# Minibinder design against a bacterial DUF433 protein

The target is a bacterial DUF433 domain-containing protein, and the binder is a 65-residue minibinder.

Target sequence: MTLASNEQTAIIRTERGLTIAGTRITLYDVMDYVTAQYSPKFIQGLFDLTEEQINAALAYIEAHRADVEAEYQQVLKEAEELRQYYEEQNRERVARIAAKPPKPGTEAIRAKLEAEKAKLASRAGIF

Starting design: PPYPDRVRVRDPDGELLATFARFGGRLFMGPIWDDLVYRFYEVSKTIDQLIEILKEFPNVEIELQ

The two are predicted to dock like this:
């Protein structure tokens, strides 16, 4: 099926950045899976995209790889800064709830979560 | 699968335990009242991961907004 107008673009810039037209999916959302080496078919299914939409997104990324990668890294940095800001704003509340006695019957799950937290603290990788 | 921008977590009695938000697939903590849900948050990088972990814990209900 041919596009009816060449004035339409598949990738547009919104206040969220480079975005697949007609969706809320940004190219940075797609980059999470491109950098993890997922197949185009997997990414298409994950975001419920048409074949035309995923192909346009991947083509744009490859044609503008350096710029998209730079924006992606900036989005990651800003997201981490925002996460740290809200964690700081919640610090007193978190301390207050941590001081409460744990609910009975949660010992095993709490031990599992503490072990997982320790593993995350020791790793160098992200995501 | 993509999730909505906001999530509320309640116990079975309807008490609000935590709120979270998503921006660009990233997870943000809003007001939180439950230590165990906070512990789930500490080990999650995305809201998708948080929701998957919470689904395995039967004492919470998840409201997607």
């Amino acid at each position: 099926m041919t596009l009816a107008s060449n004035e339409q673009t598949a990738i547009i810039r919104t206040e969220r950045g480079l975005t697949i037209a007609g969706t809320r999916i940004t190219l940075y959302d797609v980059m999470d899976y491109v950098t993890a080496q997922y197949s185009p078919k997997f990414i298409q299914g994950l975001f419920d995209l048409t074949e035309e939409q995923i192909n346009a997104a991947l083509a744009y990324i490859e044609a503008h790889r350096a710029d998209v990668e730079a924006e992606y890294q900036q989005v990651l940095k800003e997201a981490e800064e925002l996460r740290q800001y809200y964690e700081e704003q919640n610090r007193e509340r978190v301390a207050r709830i941590a001081a409460k006695p744990p609910k009975p019957g949660t010992e095993a799950i709490r031990a599992k979560l503490e072990a997982e937290k320790a593993k995350l603290a020791s790793r160098a990788g992200i995501f | 699968p993509p999730y909505p921008d906001r999530v509320r977590v309640r116990d079975p009695d309807g008490e609000l335990l935590a709120t979270f938000a998503r921006f660009g697939g990233r997870l943000f903590m809003g007001p939180i009242w439950d230590d165990l849900v906070y512990r789930f948050y500490e080990v999650s990088k995305t809201i998708d991961q948080l929701i998957e972990i919470l689904k395995e814990f039967p004492n919470v209900e998840i409201e997607l907004q």

The site is mostly helical. It follows the target from Val75 to Ala98, through a loop carrying Lys103 and Thr106, and along a second helical stretch from Ile109 to Leu120. A patch nearer the N-terminus adds Arg24, Asp29 and Asp32. The starting binder lays its third strand against the first stretch and its first helix mainly against the second.

All structures and changes in binding described here are computed predictions, not measurements. Each variant makes one substitution in the current lead, the best design up to that point.

## The third strand and first helix

Phe28→Ile changes a third-strand residue that rests on target Ala79, Leu82 and Arg83. Its effect on binding is predicted to be favorable, and the variant becomes the current lead. Isoleucine keeps target Leu82 and Arg83 and trades Ala79 for Tyr86. Elsewhere, binder Tyr3 meets target Phe47, the backbone of binder Gly25 hydrogen-bonds to target Asp29, and binder Ile32 settles against target Asn90. A more compact hydrophobic side chain may let the whole binder seat better.

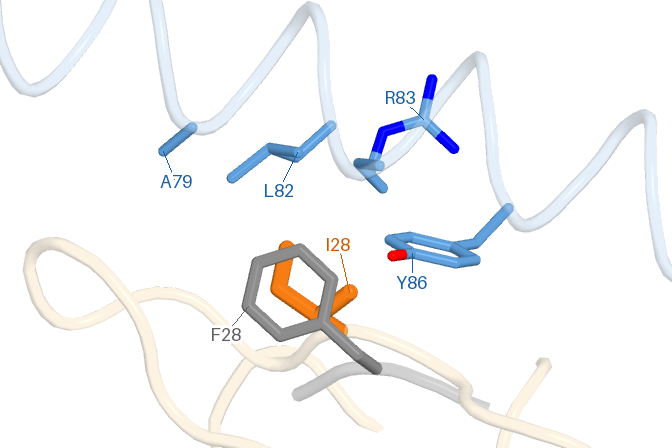
Phe28→Ile, with the old side chain in gray, the new one in orange, and target Ala79, Leu82, Arg83 and Tyr86 in blue. The close-ups each come from a single predicted structure, whose polar contacts are dashed; the description keeps to bonds found in a majority of the models.

Tyr41→Trp enlarges a first-helix residue that only grazes target Arg83. It appears strongly detrimental to predicted binding and is dropped. Tryptophan finds no lasting partner. Some contacts form elsewhere, but binder Met29 leaves target Asn90 and binder Glu42 loses its salt bridge to target Lys117, suggesting that the larger ring shifts the helix.

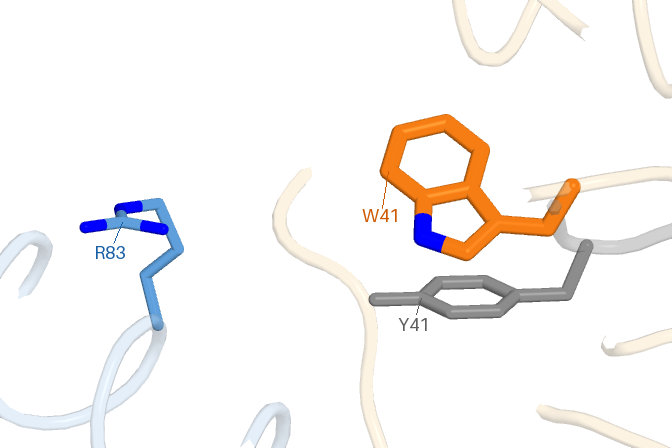
Tyr41→Trp beside target Arg83.

Ile28→Gly removes the side chain lying against target Leu82, Arg83 and Tyr86. Judged against the current lead, it confers greatly diminished binding in the model and is rejected. No reliable bound arrangement emerges. Glycine probably empties a hydrophobic contact and also loosens the strand.

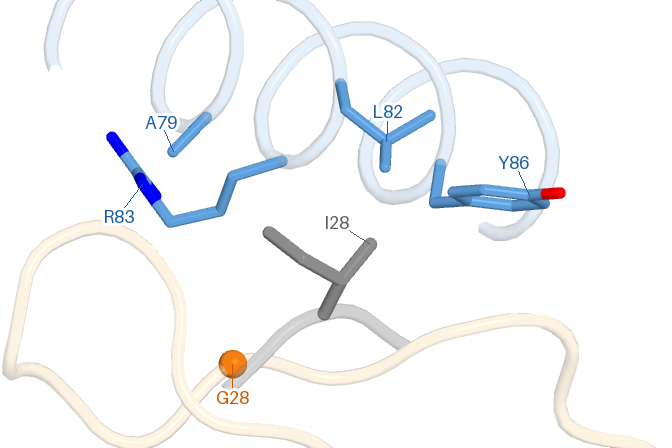
Ile28→Gly with target Ala79, Leu82, Arg83 and Tyr86.

Arg39→Leu replaces a first-helix arginine that touches target Leu113 and pairs with Glu114, while sitting near the like charge of Arg110. The computed verdict is essentially unchanged binding, so the lead keeps arginine. Leucine retains only the contact with target Leu113. Losing the salt bridge may be offset by relieving the repulsion.

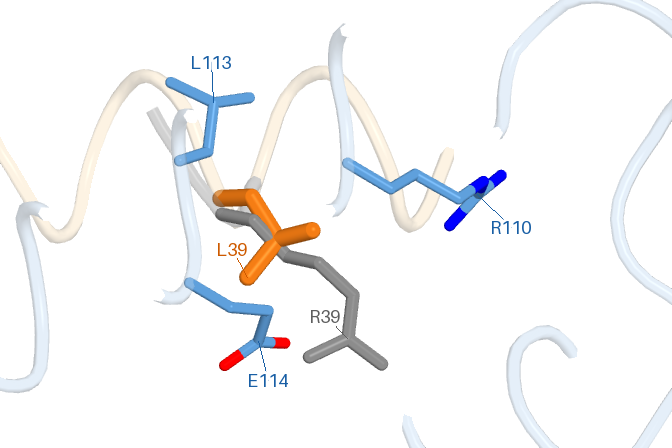
Arg39→Leu with target Arg110, Leu113 and Glu114.

Ile28→Ala leaves a methyl group where isoleucine meets target Leu82, Arg83 and Tyr86. The predicted call on binding is strongly unfavorable, and isoleucine stays. The binder again cannot be placed with confidence. Since alanine lacks glycine's unusual flexibility, lost hydrophobic bulk is the likelier common cause.

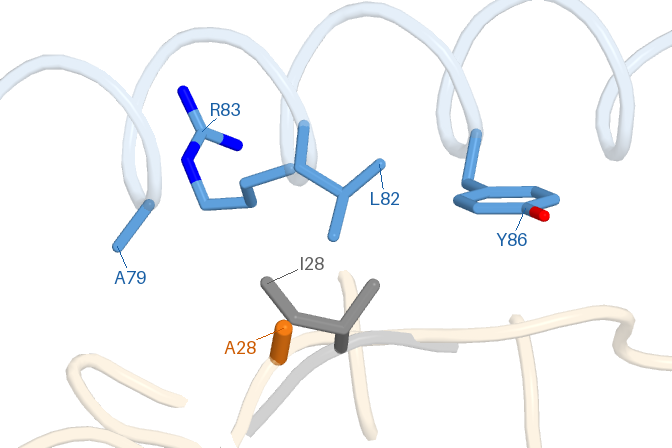
Ile28→Ala with target Ala79, Leu82, Arg83 and Tyr86.

## The loops flanking the third strand, and the adjoining helix

Ile32→Asp alters the loop before the first helix, where isoleucine leans on target Asn90 and hydrogen-bonds to it through the backbone. The substitution appears highly detrimental to modelled binding and is discarded. The complex has no dependable geometry, possibly because a carboxylate is costly to strip of water where a nonpolar group used to sit.

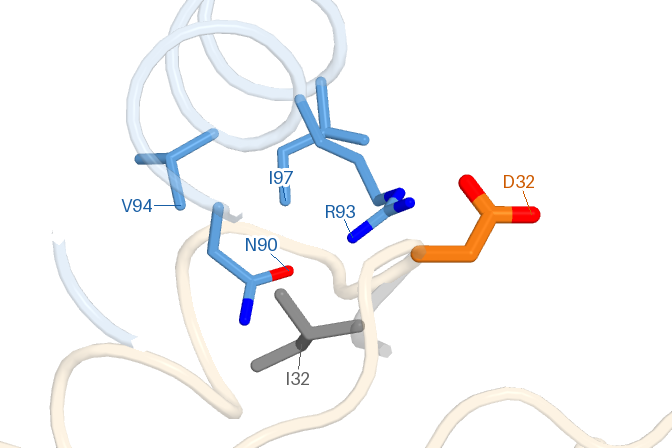
Ile32→Asp overlaid on the earlier design's pose, with target Asn90, Arg93, Val94 and Ile97.

Arg39→Asn shortens the helix residue that reaches target Leu113 and Glu114 near Arg110. Relative to the current lead, it is predicted to bind far more weakly and is not kept. Its placement on the target is uncertain. Leucine also gives up the charge and is tolerated, so the likely problem is asparagine's small nonpolar surface or its poor fit to a helix.

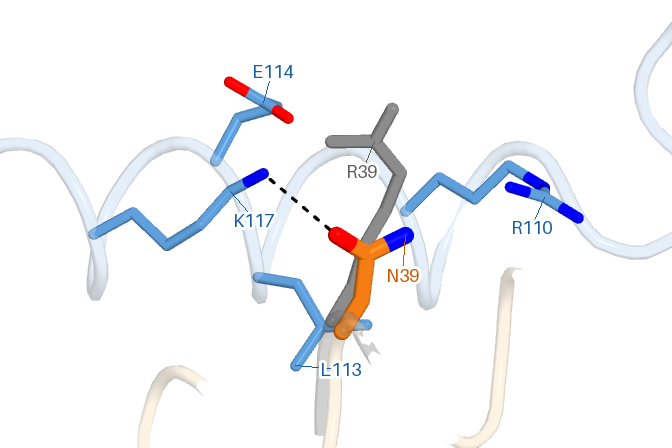
Arg39→Asn with target Arg110, Leu113, Glu114 and Lys117.

Gly25→Ser adds a side chain in the loop before the third strand, where the backbone hydrogen-bonds to target Asp29. The verdict is reduced predicted binding, and glycine remains. Serine's backbone bonds to target Asp32 instead, and the residue touches target Tyr33. Binder Phe23 shifts from target Glu78 to Val75, binder Tyr3 loses target Phe47, and binder Arg22 loses its salt bridge to target Asp29. Even a small side chain seems to displace this edge of the interface.

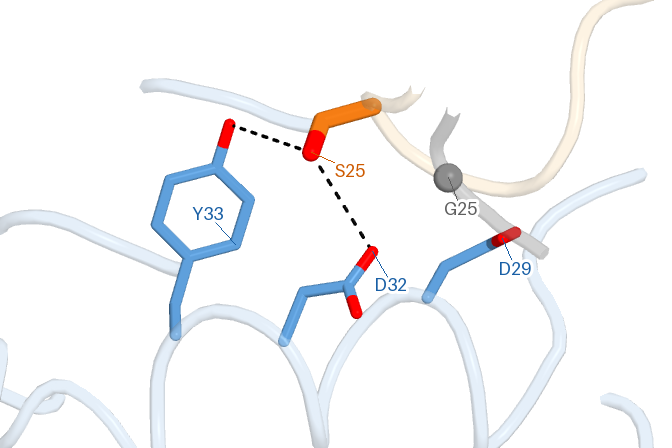
Gly25→Ser with target Asp29, Asp32 and Tyr33.

Asp34→Ile changes the residue just before the first helix, which makes only glancing contact with target Ile97 and Lys103. Evaluated for binding, it draws a strongly unfavorable prediction and is set aside. No trustworthy binding mode results, which those faint contacts do not explain. Aspartate often stabilizes the start of a helix, and it may do so here.

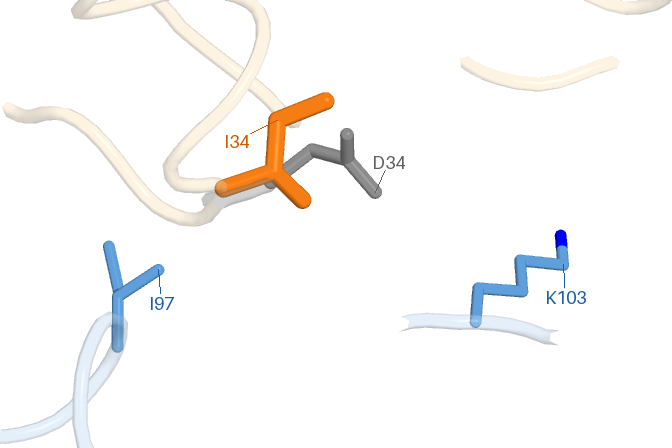
Asp34→Ile with target Ile97 and Lys103.

Ile32→Glu puts a longer acid at the loop position resting on target Asn90. It appears severely detrimental to computed binding, so the lead is unchanged. As with aspartate, the model settles on no convincing complex. Extra length does not help, which suggests that this position needs nonpolar bulk or tolerates negative charge poorly.

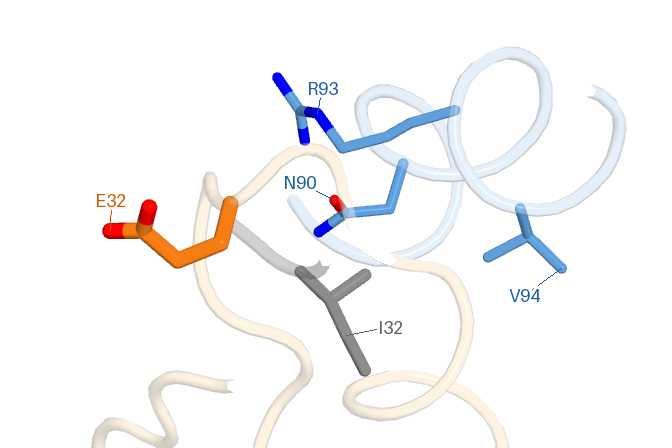
Ile32→Glu overlaid on the earlier design's pose, with target Asn90, Arg93 and Val94.

## The strands along the target's first helical stretch

Pro31→Tyr replaces the residue ending the third strand, which just brushes target Asn90 and Arg93. Judged against the current lead, it confers greatly improved predicted binding and is carried forward, giving Phe28→Ile/Pro31→Tyr. Tyrosine lies against target Tyr86 and Gln89, although binder Met29 loses target Glu87. The ring probably helps by covering helix surface that proline cannot reach, and removing proline may also ease the strand's geometry.

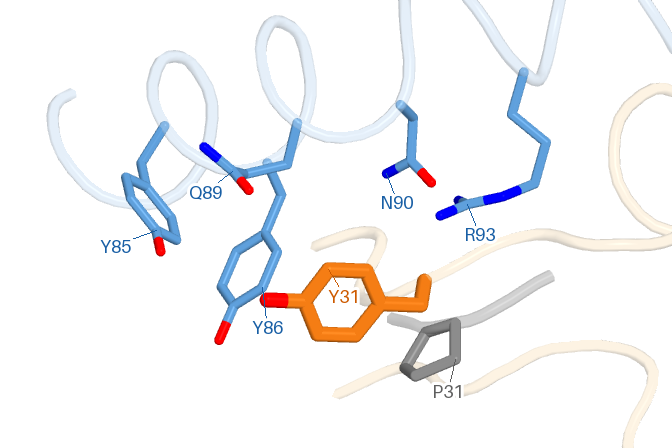
Pro31→Tyr with target Tyr85, Tyr86, Gln89, Asn90 and Arg93.

Phe23→Arg replaces a second-strand ring spread across target Val75, Glu78, Ala79 and Leu82. The modelled verdict is sharply reduced binding, and phenylalanine stays. Of those partners, arginine keeps only Ala79. Binder Ile28 also picks up that alanine, while binder Glu42 stops packing against target Lys117. A flexible, charged chain is probably a poor cover for this largely nonpolar patch, even with a glutamate nearby.

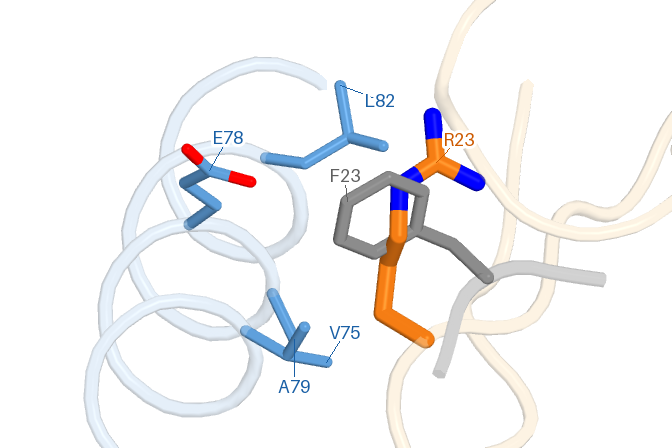
Phe23→Arg with target Val75, Glu78, Ala79 and Leu82.

## The first helix and the interface rim

Phe40→Ala trims a first-helix ring that contacts target Ile109 and Leu113. The predicted call on binding is favorable, and the substitution joins the current lead. Alanine hardly reaches target Leu113, but binder Leu36 moves onto it from target Ile109. Binder Asp34 gains a salt bridge to target Lys103 and binder Asp35 meets target Ala98, while binder Ile28 loses target Arg83. The ring may have been holding its neighbors away from a better fit.

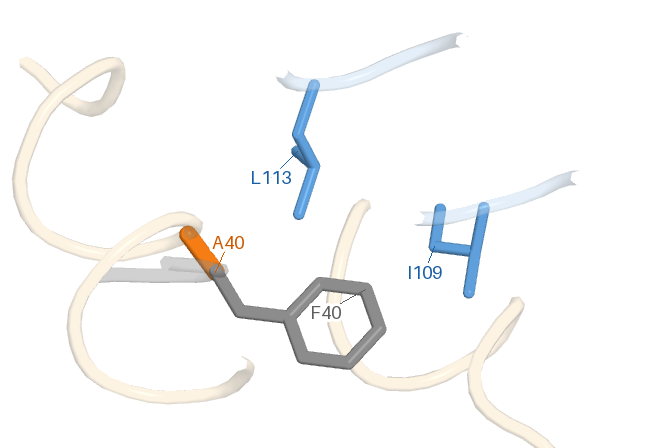
Phe40→Ala with target Ile109 and Leu113.

Arg39→Glu reverses a charge that, in this lead, pairs with target Glu114 and lies near Arg110. It appears detrimental to predicted binding and is not adopted. Glutamate forms a salt bridge with target Lys117, and binder Met29 and Glu56 gain target Glu87 and Lys112, respectively, but binder Leu36 loses target Leu113. The new pairing may draw the helix off its hydrophobic contact, and glutamate offers less nonpolar surface than arginine or leucine.

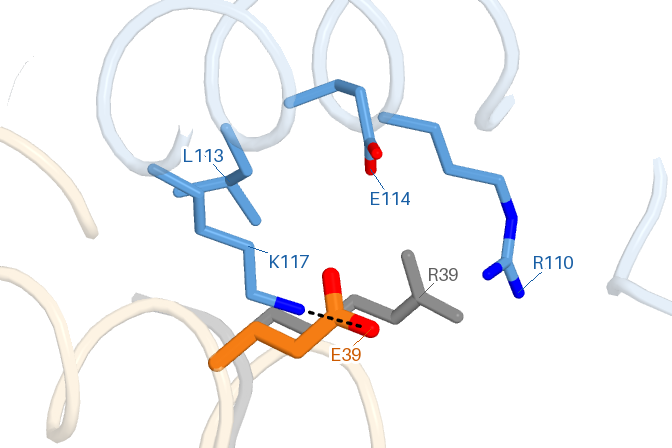
Arg39→Glu with target Arg110, Leu113, Glu114 and Lys117.

Tyr31→Lys removes the ring lying on target Tyr86 and Gln89. Compared with the current lead, it confers diminished computed binding, so tyrosine is retained. Lysine makes neither contact and brings its positive charge near target Arg93. Binder Ile28 regains target Arg83 and Tyr86, apparently too little to offset the lost packing and added repulsion.

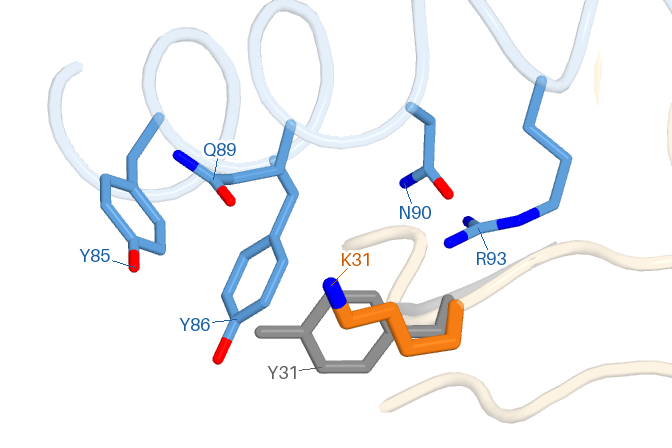
Tyr31→Lys with target Tyr85, Tyr86, Gln89, Asn90 and Arg93.

Asp35→Glu lengthens a first-helix acid that sits against target Ile97 and Ala98 and pairs with Arg110. The predicted verdict is reduced binding, and aspartate is kept. Glutamate preserves these interactions, yet binder Leu36 loses target Leu113. Accommodating the extra methylene may nudge the helix out of position.

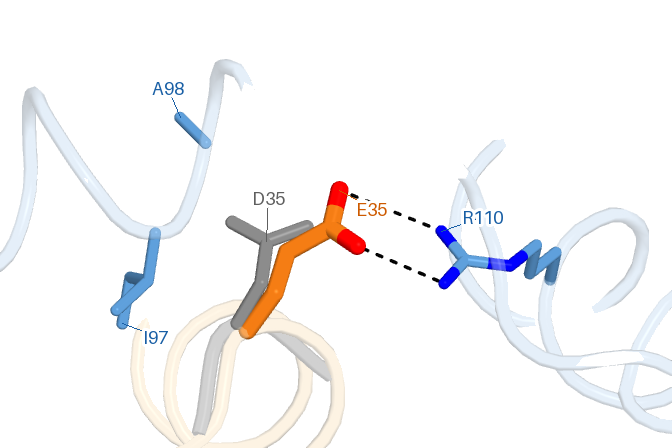
Asp35→Glu with target Ile97, Ala98 and Arg110.

Pro2→Gln changes an N-terminal loop residue that scarcely contacts target Arg24. The call on its computed binding is neutral, and the lead stands. Glutamine only skims target Arg24 and Asp48, consistent with a peripheral position that contributes little.

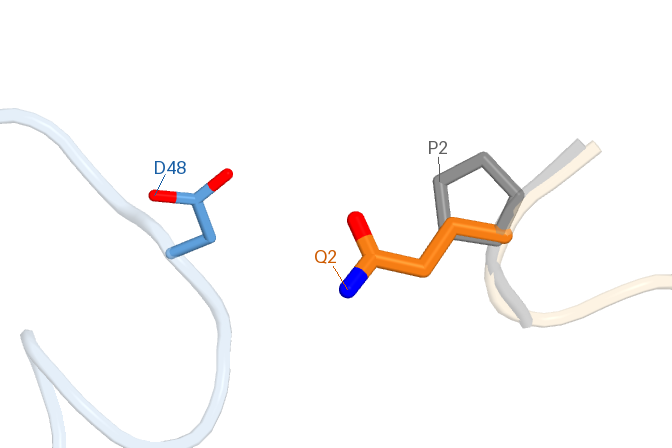
Pro2→Gln beside target Asp48.

## What the target wants from a binder

The best design overall is Phe28→Ile/Pro31→Tyr/Phe40→Ala. It is predicted to bind far better than the start, and its interface is modelled with confidence.

Final design: PPYPDRVRVRDPDGELLATFARFGGRLIMGYIWDDLVYRAYEVSKTIDQLIEILKEFPNVEIELQ

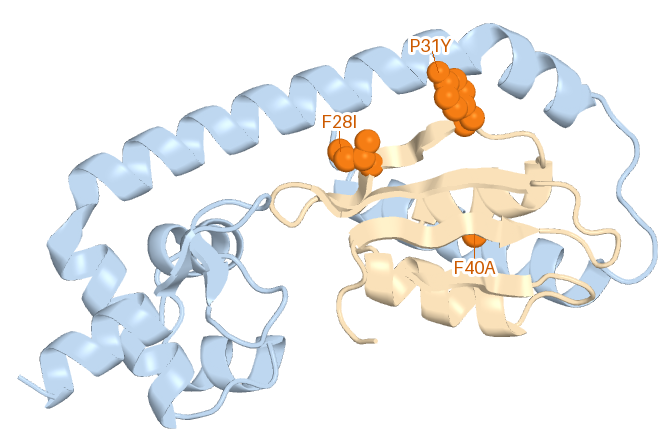
The whole final complex, with the target in pale blue, the binder in pale orange, and the side chains of Phe28→Ile/Pro31→Tyr/Phe40→Ala as orange spheres.

Along the target's first helical stretch, the predictions favor well-fitted hydrophobic and aromatic side chains. Binder position 23 suits a ring over target Ala79 and Leu82, position 28 a branched aliphatic group on Leu82, and position 31 a ring against Tyr86 and Gln89. Binder Ile32 adds packing on target Asn90 and backbone hydrogen bonds to Asn90 and Arg93.

Around the binder's first helix, they favor aspartates at 34 and 35, facing target Lys103 and Arg110, and a small residue at 40, with binder Leu36 covering target Leu113. Binder position 39 accepts arginine or leucine. At the other edge, glycine is preferred to serine at binder position 25, beside target Asp29.

On the binder, the predictions disfavor tiny residues at 28, acids at 32, arginine at 23, lysine at 31, isoleucine at 34, a longer acid at 35, asparagine or glutamate at 39, and tryptophan at 41. A larger side chain or a new salt bridge does not by itself improve predicted binding, so each is best judged together with its effect on neighboring contacts.